# Mutating a nanobody against an Lrp/AsnC family regulator

The target was an Lrp/AsnC family transcriptional regulator from Kordiimonas.

Target sequence: MSSGDSIDNKILALLRENARMPLTEISKRINRSRTAVQARIHKLETTGVIKGYTILQTPYESDQITAIITVYLHERLSPEGVVDELKQLPEIRTCYQVSGDADLVIEIAQVAHDRIQEICKMLWDHENVRLTETVFIMNSLINN

Starting nanobody, numbered sequentially along the chain: EVQLVESGGGLVQAGGSLRLSCVASGITISDRNMAWYRQPPGNERDWVATISSDKTYYADSVKGRFTVSRDNAKNTLYLQMNSLEPEDTATYYCWDQRNQIWGQGTLVTVSS

Backbone model:
Amino acid sequence: MSSGDSIDNKILALLRENARMPLTEISKRINRSRTAVQARIHKLETTGVIKGYTILQTPYESDQITAIITVYLHERLSPEGVVDELKQLPEIRTCYQVSGDADLVIEIAQVAHDRIQEICKMLWDHENVRLTETVFIMNSLINN
Amino acid sequence: EVQLVESGGGLVQAGGSLRLSCVASGITISDRNMAWYRQPPGNERDWVATISSDKTYYADSVKGRFTVSRDNAKNTLYLQMNSLEPEDTATYYCWDQRNQIWGQGTLVTVSS
């Protein structure tokens, strides 16, 4: 395996900031020829270090987070029973174990209102769940 | 329709005891988690105790003094409160965790 490559890492950092950055600009910033930059980018692509390019867009309806559920447990140090049940649900995007009074914070993808209620009822039936609080996301104000 | 009706509250001297009752209709209390909460005057509602299938849980402030239990034949949840302190003064609510339904509450006042 070749050693770490500081030029490749600089190229990757620039492309993370702007994937449409012109080769001439990258060349200036890393002090290499356009041909050298192009060859390095091509190698990063063909070897799978760059797996592809994508865009940030307004999320599709099914990908948006529509609700956040805060969970309070009776036995705070034993979340695994609740977490194991949550892992079985495709609508759960993220479950954080948090500090403070709450124990878990759950992000739920956009789904039908009835489905959010079903998830809440499953939590309410769990013996280790003391309380839940649900908020619905009205707008995403950052992450444009 | 689910109804929870609390009773047994009243005035009591510090050090005394009371037993609260919560009669349930429209549900069977034996197959779900049931709880007691209390709301001190001018304060937020605080959790007191929960009874699940085989387990009971208590807030630290009431451990050793309060006991939650249920009588499945009468479909009734109880809270036995001993060694009462003025800080226990509150409206006590029965709560059906599955349906997120509260009773109307029963007032307990502990005088010094």

All structures, and all verdicts on whether a mutation strengthened or weakened binding, were computed rather than measured.

## 1. Arg98→Ser

Arg98→Ser, in the binder's CDR3, was predicted to be deleterious. It removed a long, positively charged side chain, but neither version could be placed reliably on the target, so no contact explained the result. The starting sequence remained the working design.

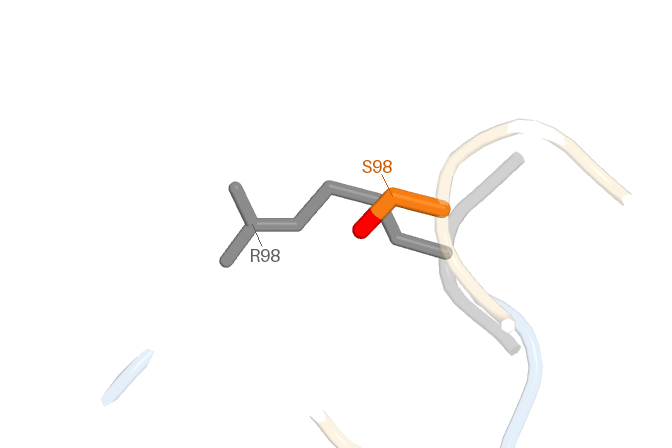
Arg98→Ser is shown with the old binder laid onto the new pose, the old side chain gray and the new one orange; target residues, blue in close-ups, are too distant to appear. Throughout, dashed lines are the polar contacts of just the one model drawn; the description keeps to bonds found in a majority of the models.

## 2. Ser52→Phe, Tyr57→Asp and Arg98→Ser

Combining Ser52→Phe and Tyr57→Asp in CDR2 with Arg98→Ser weakened predicted binding. This mutant also lacked a dependable pose, and the three contributions could not be separated. It was set aside.

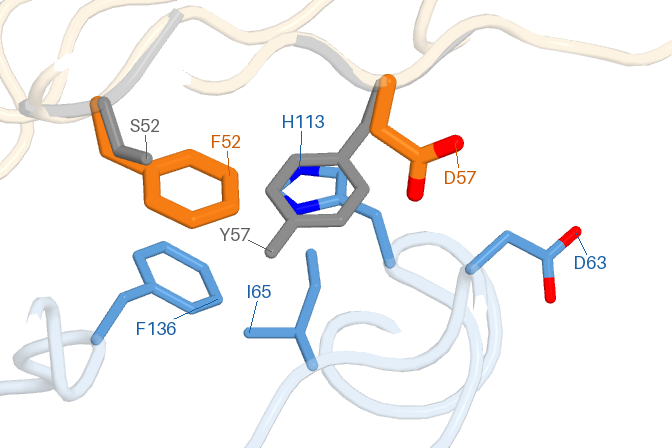
Tyr57→Asp and Ser52→Phe appear with target Asp63, Ile65, His113 and Phe136, with the old binder laid onto the new pose.

## 3. Ser52→Thr

With Ser52→Thr alone, predicted binding was weaker than for the starting sequence. The mutation added a methyl group while keeping a hydroxyl, but the binder's placement stayed too uncertain to suggest a cause. Serine was retained.

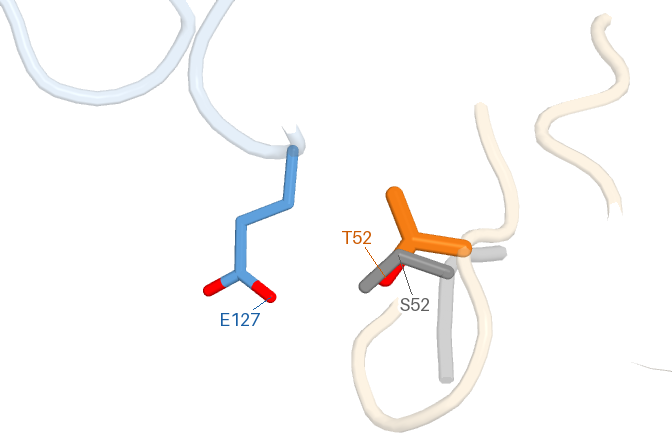
Ser52→Thr is shown with target Glu127.

## 4. Asp54→Thr

The CDR2 mutation Asp54→Thr was predicted to be beneficial. The binder now adopted a credible pose, in which its Thr54 hydrogen-bonded to Glu127 in a target loop. Aspartate would probably have repelled that glutamate, whereas the uncharged threonine could donate a hydrogen bond to it. This mutant became the working design.

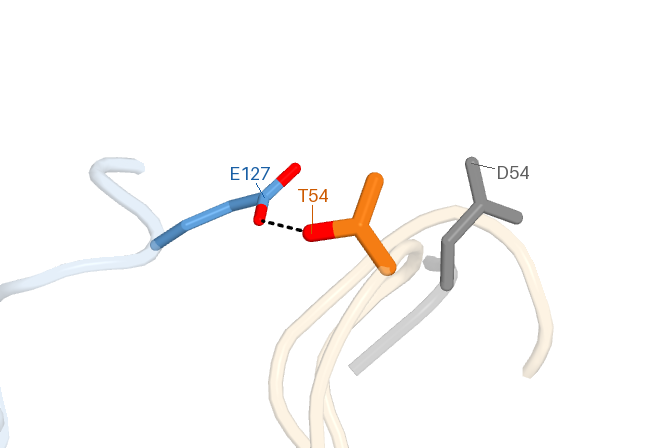
Asp54→Thr is shown with target Glu127.

## 5. Ser53→Gln, Tyr57→Phe and Gln97→Lys

Together, Ser53→Gln and Tyr57→Phe in CDR2 and Gln97→Lys in CDR3 made predicted binding far weaker. In the working design, Ser53 hydrogen-bonded to target Glu127, Tyr57 lay against target His74 and Glu75, and Gln97 hydrogen-bonded to the backbone of target Trp124 and Val129.

The mutant had no reliable pose and was discarded. Unlike glutamine, a charged lysine side chain cannot accept hydrogen bonds, which may have mattered, although no single mutation could be blamed.

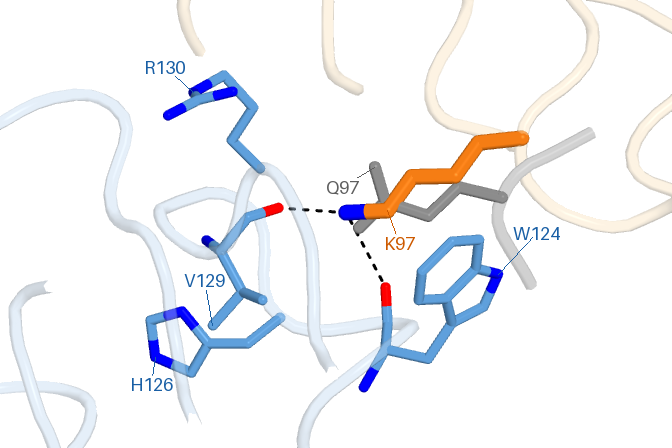
Gln97→Lys appears with target Trp124, His126, Val129 and Arg130.

## 6. Arg98→Ser

Arg98→Ser, now made alongside Thr54, was predicted to be strongly deleterious. Binder Arg98 had rested against Asp125 in a target helix and formed a salt bridge with it. Serine offered neither the charge nor the reach, a likely reason why the complex could no longer be modelled with confidence. Arginine stayed.

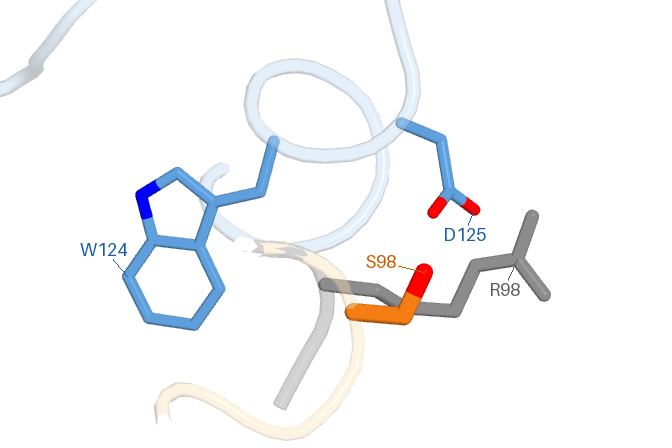
Arg98→Ser is laid onto the earlier design's pose beside target Trp124 and Asp125.

## 7. Ser52→Arg

Predicted binding fell sharply with Ser52→Arg. Binder Ser52 had sat against target Glu127 and hydrogen-bonded to it, while the mutant found no convincing placement. Although arginine complements glutamate in charge, it was probably too large for a position occupied by a small hydroxyl side chain. The working design was unchanged.

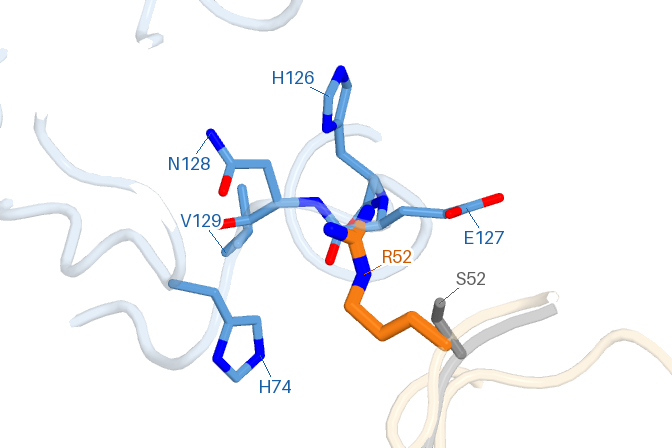
Ser52→Arg is laid onto the earlier design's pose among target His74, His126, Glu127, Asn128 and Val129.

## 8. Lys55→Arg

Lys55→Arg, in CDR2, gave much weaker predicted binding. Binder Lys55 had formed a salt bridge with target Glu75, and the pose became uncertain even though arginine preserved the charge. The contacts did not explain so large a loss, though the broader guanidinium group may have fitted poorly. Lysine was kept.

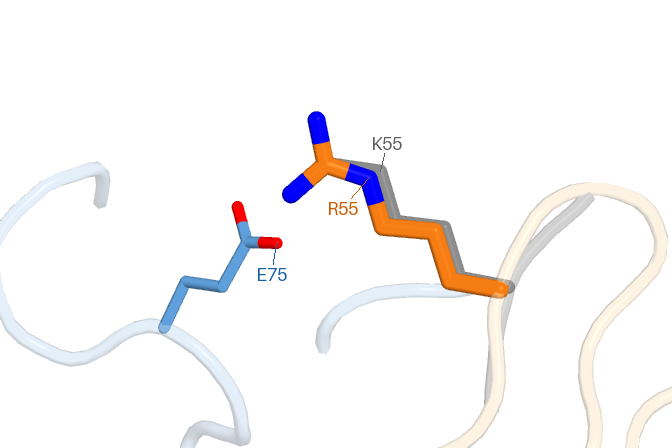
Lys55→Arg is laid onto the earlier design's pose beside target Glu75.

## 9. Thr50→Ser, Ser53→Lys and Tyr57→Phe

The CDR2 combination of Thr50→Ser, Ser53→Lys and Tyr57→Phe strengthened predicted binding. Binder Thr50 had packed against target His74, which Ser50 only grazed. Binder Ser53 had hydrogen-bonded to target Glu127, with which Lys53 made only marginal contact. Phe57 lay against target His74 and Glu75, as the tyrosine had.

The gains in contact appeared elsewhere. Binder Asn33, in CDR1, exchanged a hydrogen bond to the backbone of target Glu127 for bonds to the backbone of Trp124 and Asp125. The backbone of binder Thr54 also gained a hydrogen bond to target Glu127. These changes suggested that the loops had settled into a better fit, though no individual mutation could be credited. All three entered the working design.

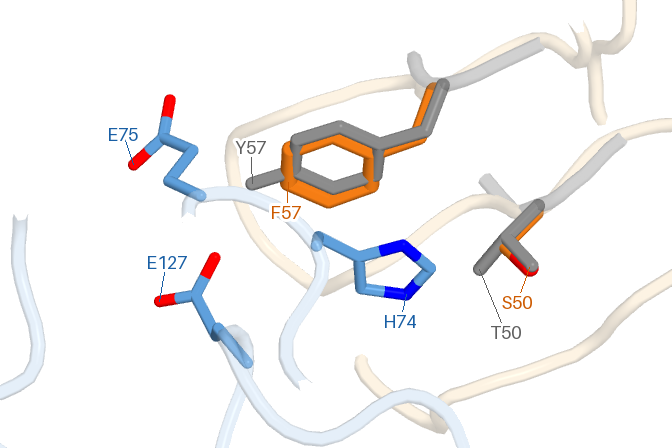
Tyr57→Phe and Thr50→Ser appear with target His74, Glu75 and Glu127.

## 10. Ser52→Asp, Phe57→Tyr and Gln100→Leu

A mutant carrying Ser52→Asp, the reversion Phe57→Tyr and the CDR3 mutation Gln100→Leu was predicted to bind far more weakly. Beforehand, binder Ser52 had hydrogen-bonded to target Glu127, Phe57 had contacted target His74 and Glu75, and Gln100 had leaned on target Trp124.

No trustworthy pose remained, and the mutant was dropped. Repulsion between the new aspartate and target Glu127 was plausible, but its effect was not isolated.

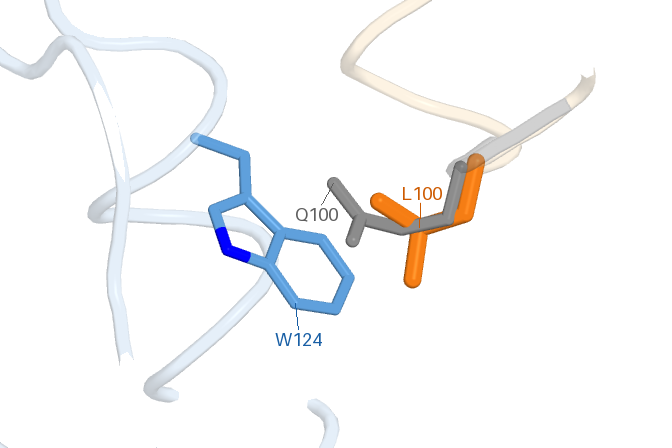
Gln100→Leu is laid onto the earlier design's pose beside target Trp124.

## 11. Gln100→Ile

On its own, Gln100→Ile was predicted to be highly deleterious. The glutamine had packed against target Trp124, whereas the mutant could not be positioned reliably. A hydrophobic residue might seem a natural partner for tryptophan, but isoleucine branches near the backbone and lacks the amide, and either difference could have hurt. Glutamine was retained.

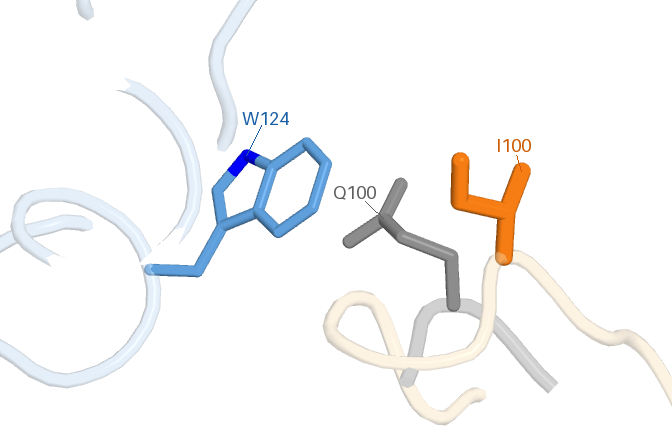
Gln100→Ile is shown with target Trp124.

## 12. Gln100→Phe

With Gln100→Phe, predicted binding was far weaker. An aromatic ring could in principle have stacked on target Trp124 in place of the glutamine, yet no dependable pose emerged. Taken with the isoleucine result, this suggested that the position suited a flexible, polar side chain better than a hydrophobic one. The working design kept Gln100.

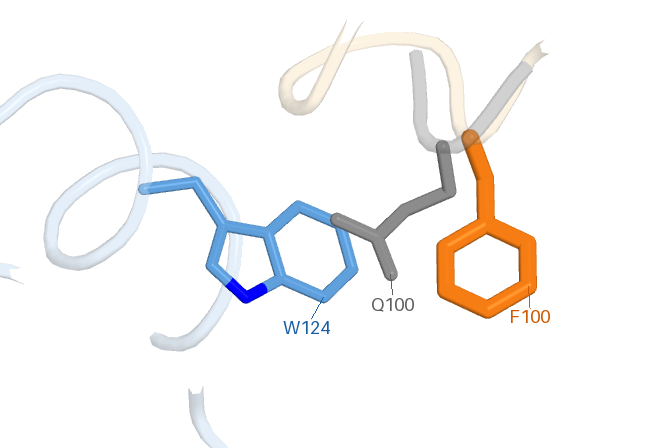
Gln100→Phe is shown with target Trp124.

## 13. Ser52→Thr

Applied to the current working design, Ser52→Thr made predicted binding stronger. Like serine, threonine touched target Glu127 and hydrogen-bonded to it, so the contacts alone did not explain the gain. Its methyl group may have helped to orient the hydroxyl.

The same mutation had been unfavorable in mutant 3, so its value apparently depended on the CDR2 mutations acquired since. Thr52 was carried forward.

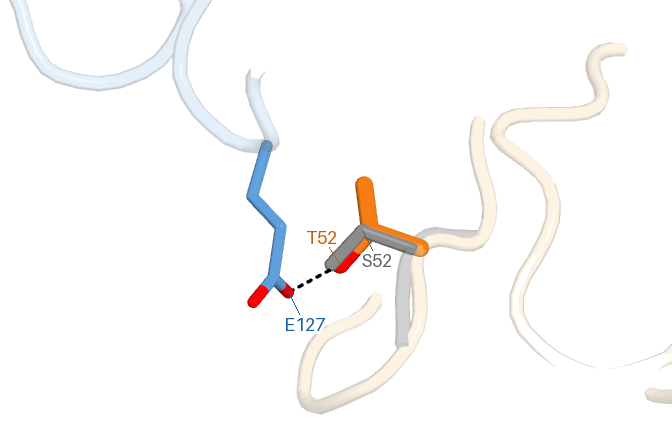
Ser52→Thr appears beside target Glu127.

## 14. Thr54→Leu, Phe57→Leu and Arg98→Tyr

Introducing Thr54→Leu, Phe57→Leu and Arg98→Tyr greatly weakened predicted binding. These mutations removed, respectively, a hydroxyl that bonded to target Glu127, a ring that rested on target His74 and Glu75, and the charge that paired with target Asp125. Any of these losses could have accounted for the mutant's uncertain placement. None of the mutations was kept.

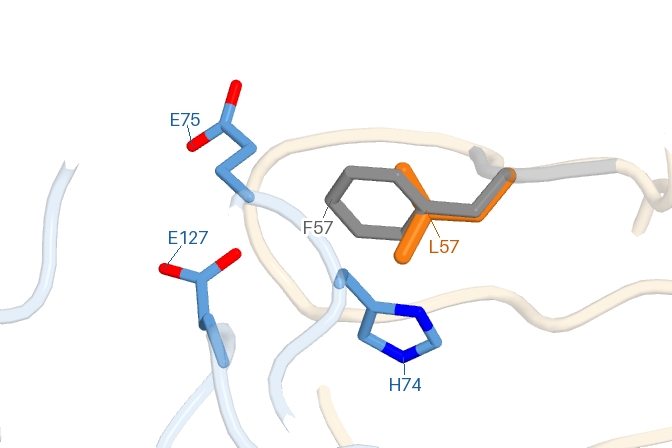
Phe57→Leu is laid onto the earlier design's pose with target His74, Glu75 and Glu127.

## 15. Thr52→Ile

Thr52→Ile was predicted to be severely deleterious. Isoleucine kept threonine's branching but replaced the hydroxyl that bonded to target Glu127 with a larger, nonpolar group, and the pose was no longer well defined. Together with the arginine mutant, this suggested that binder position 52 needed both small size and a hydrogen-bonding group. Threonine remained.

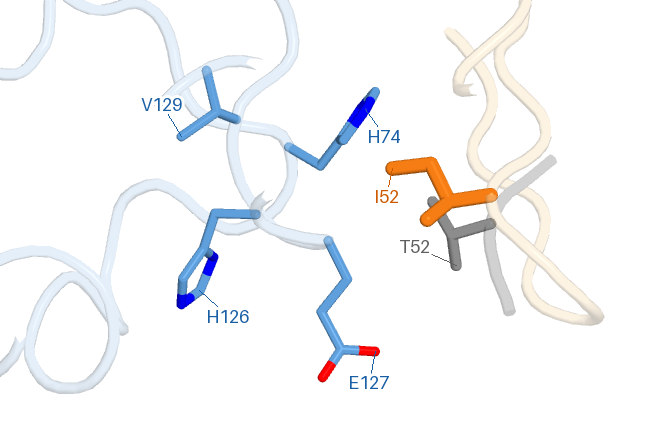
Thr52→Ile appears with target His74, His126, Glu127 and Val129.

## 16. Asn33→Asp, Thr52→Ser and Arg98→Val

Asn33→Asp, Thr52→Ser and Arg98→Val together left predicted binding much weaker. Binder Asn33 had hydrogen-bonded to the backbone of target Trp124, Asp125 and His126, while Thr52 engaged target Glu127 and Arg98 paired with target Asp125.

The mutant lacked a reliable pose and was rejected. Serine at position 52 had supported a pose before, so suspicion fell mainly on the other two mutations, both of which made the binder more negative opposite an acidic surface.

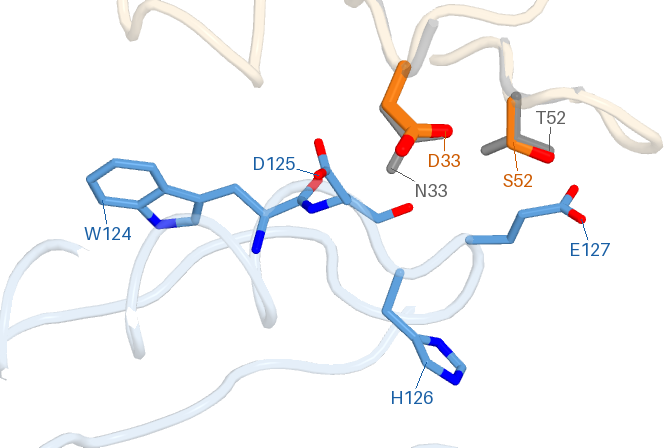
Asn33→Asp and Thr52→Ser are laid onto the earlier design's pose with target Trp124, Asp125, His126 and Glu127.

## The resulting design and what the target favored

Mutant 13 was the best design overall, carrying Thr50→Ser, Ser52→Thr, Ser53→Lys, Asp54→Thr and Tyr57→Phe. Its predicted binding was far stronger than that of the starting nanobody, and its interface was modelled with moderate confidence.

Final sequence: EVQLVESGGGLVQAGGSLRLSCVASGITISDRNMAWYRQPPGNERDWVASITKTKTFYADSVKGRFTVSRDNAKNTLYLQMNSLEPEDTATYYCWDQRNQIWGQGTLVTVSS

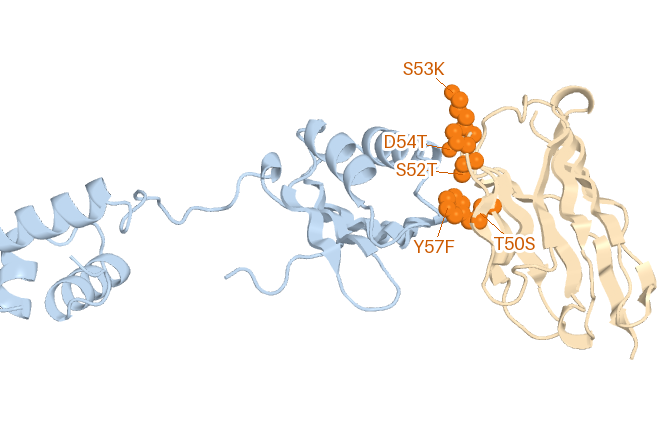
The whole final complex is shown with the target pale blue, the binder pale orange and the side chains that differ from the start as orange spheres.

The predictions favored a binder that met the target's acidic residues with partners of suitable size. Target Glu127 was best served by small hydroxyl side chains, with threonine at binder positions 52 and 54. Target Glu75 paired with binder Lys55, and target Asp125 with binder Arg98. The amides of binder Asn33 and Gln97 bonded to the target backbone, and Gln97 and Gln100 lay against target Trp124. Aromatic packing came from binder Phe57, against target His74 and Glu75, and from framework Trp47, against target His74 and Arg130.

On the binder, single mutations argued against aspartate at 54, arginine or isoleucine at 52, arginine at 55, serine at 98, and isoleucine or phenylalanine at 100. Aspartate at 33 or 52 and lysine at 97 were suspect only from combined mutants. Overall, the predictions favored compact hydrogen-bonding groups and intact salt bridges over added bulk or hydrophobicity.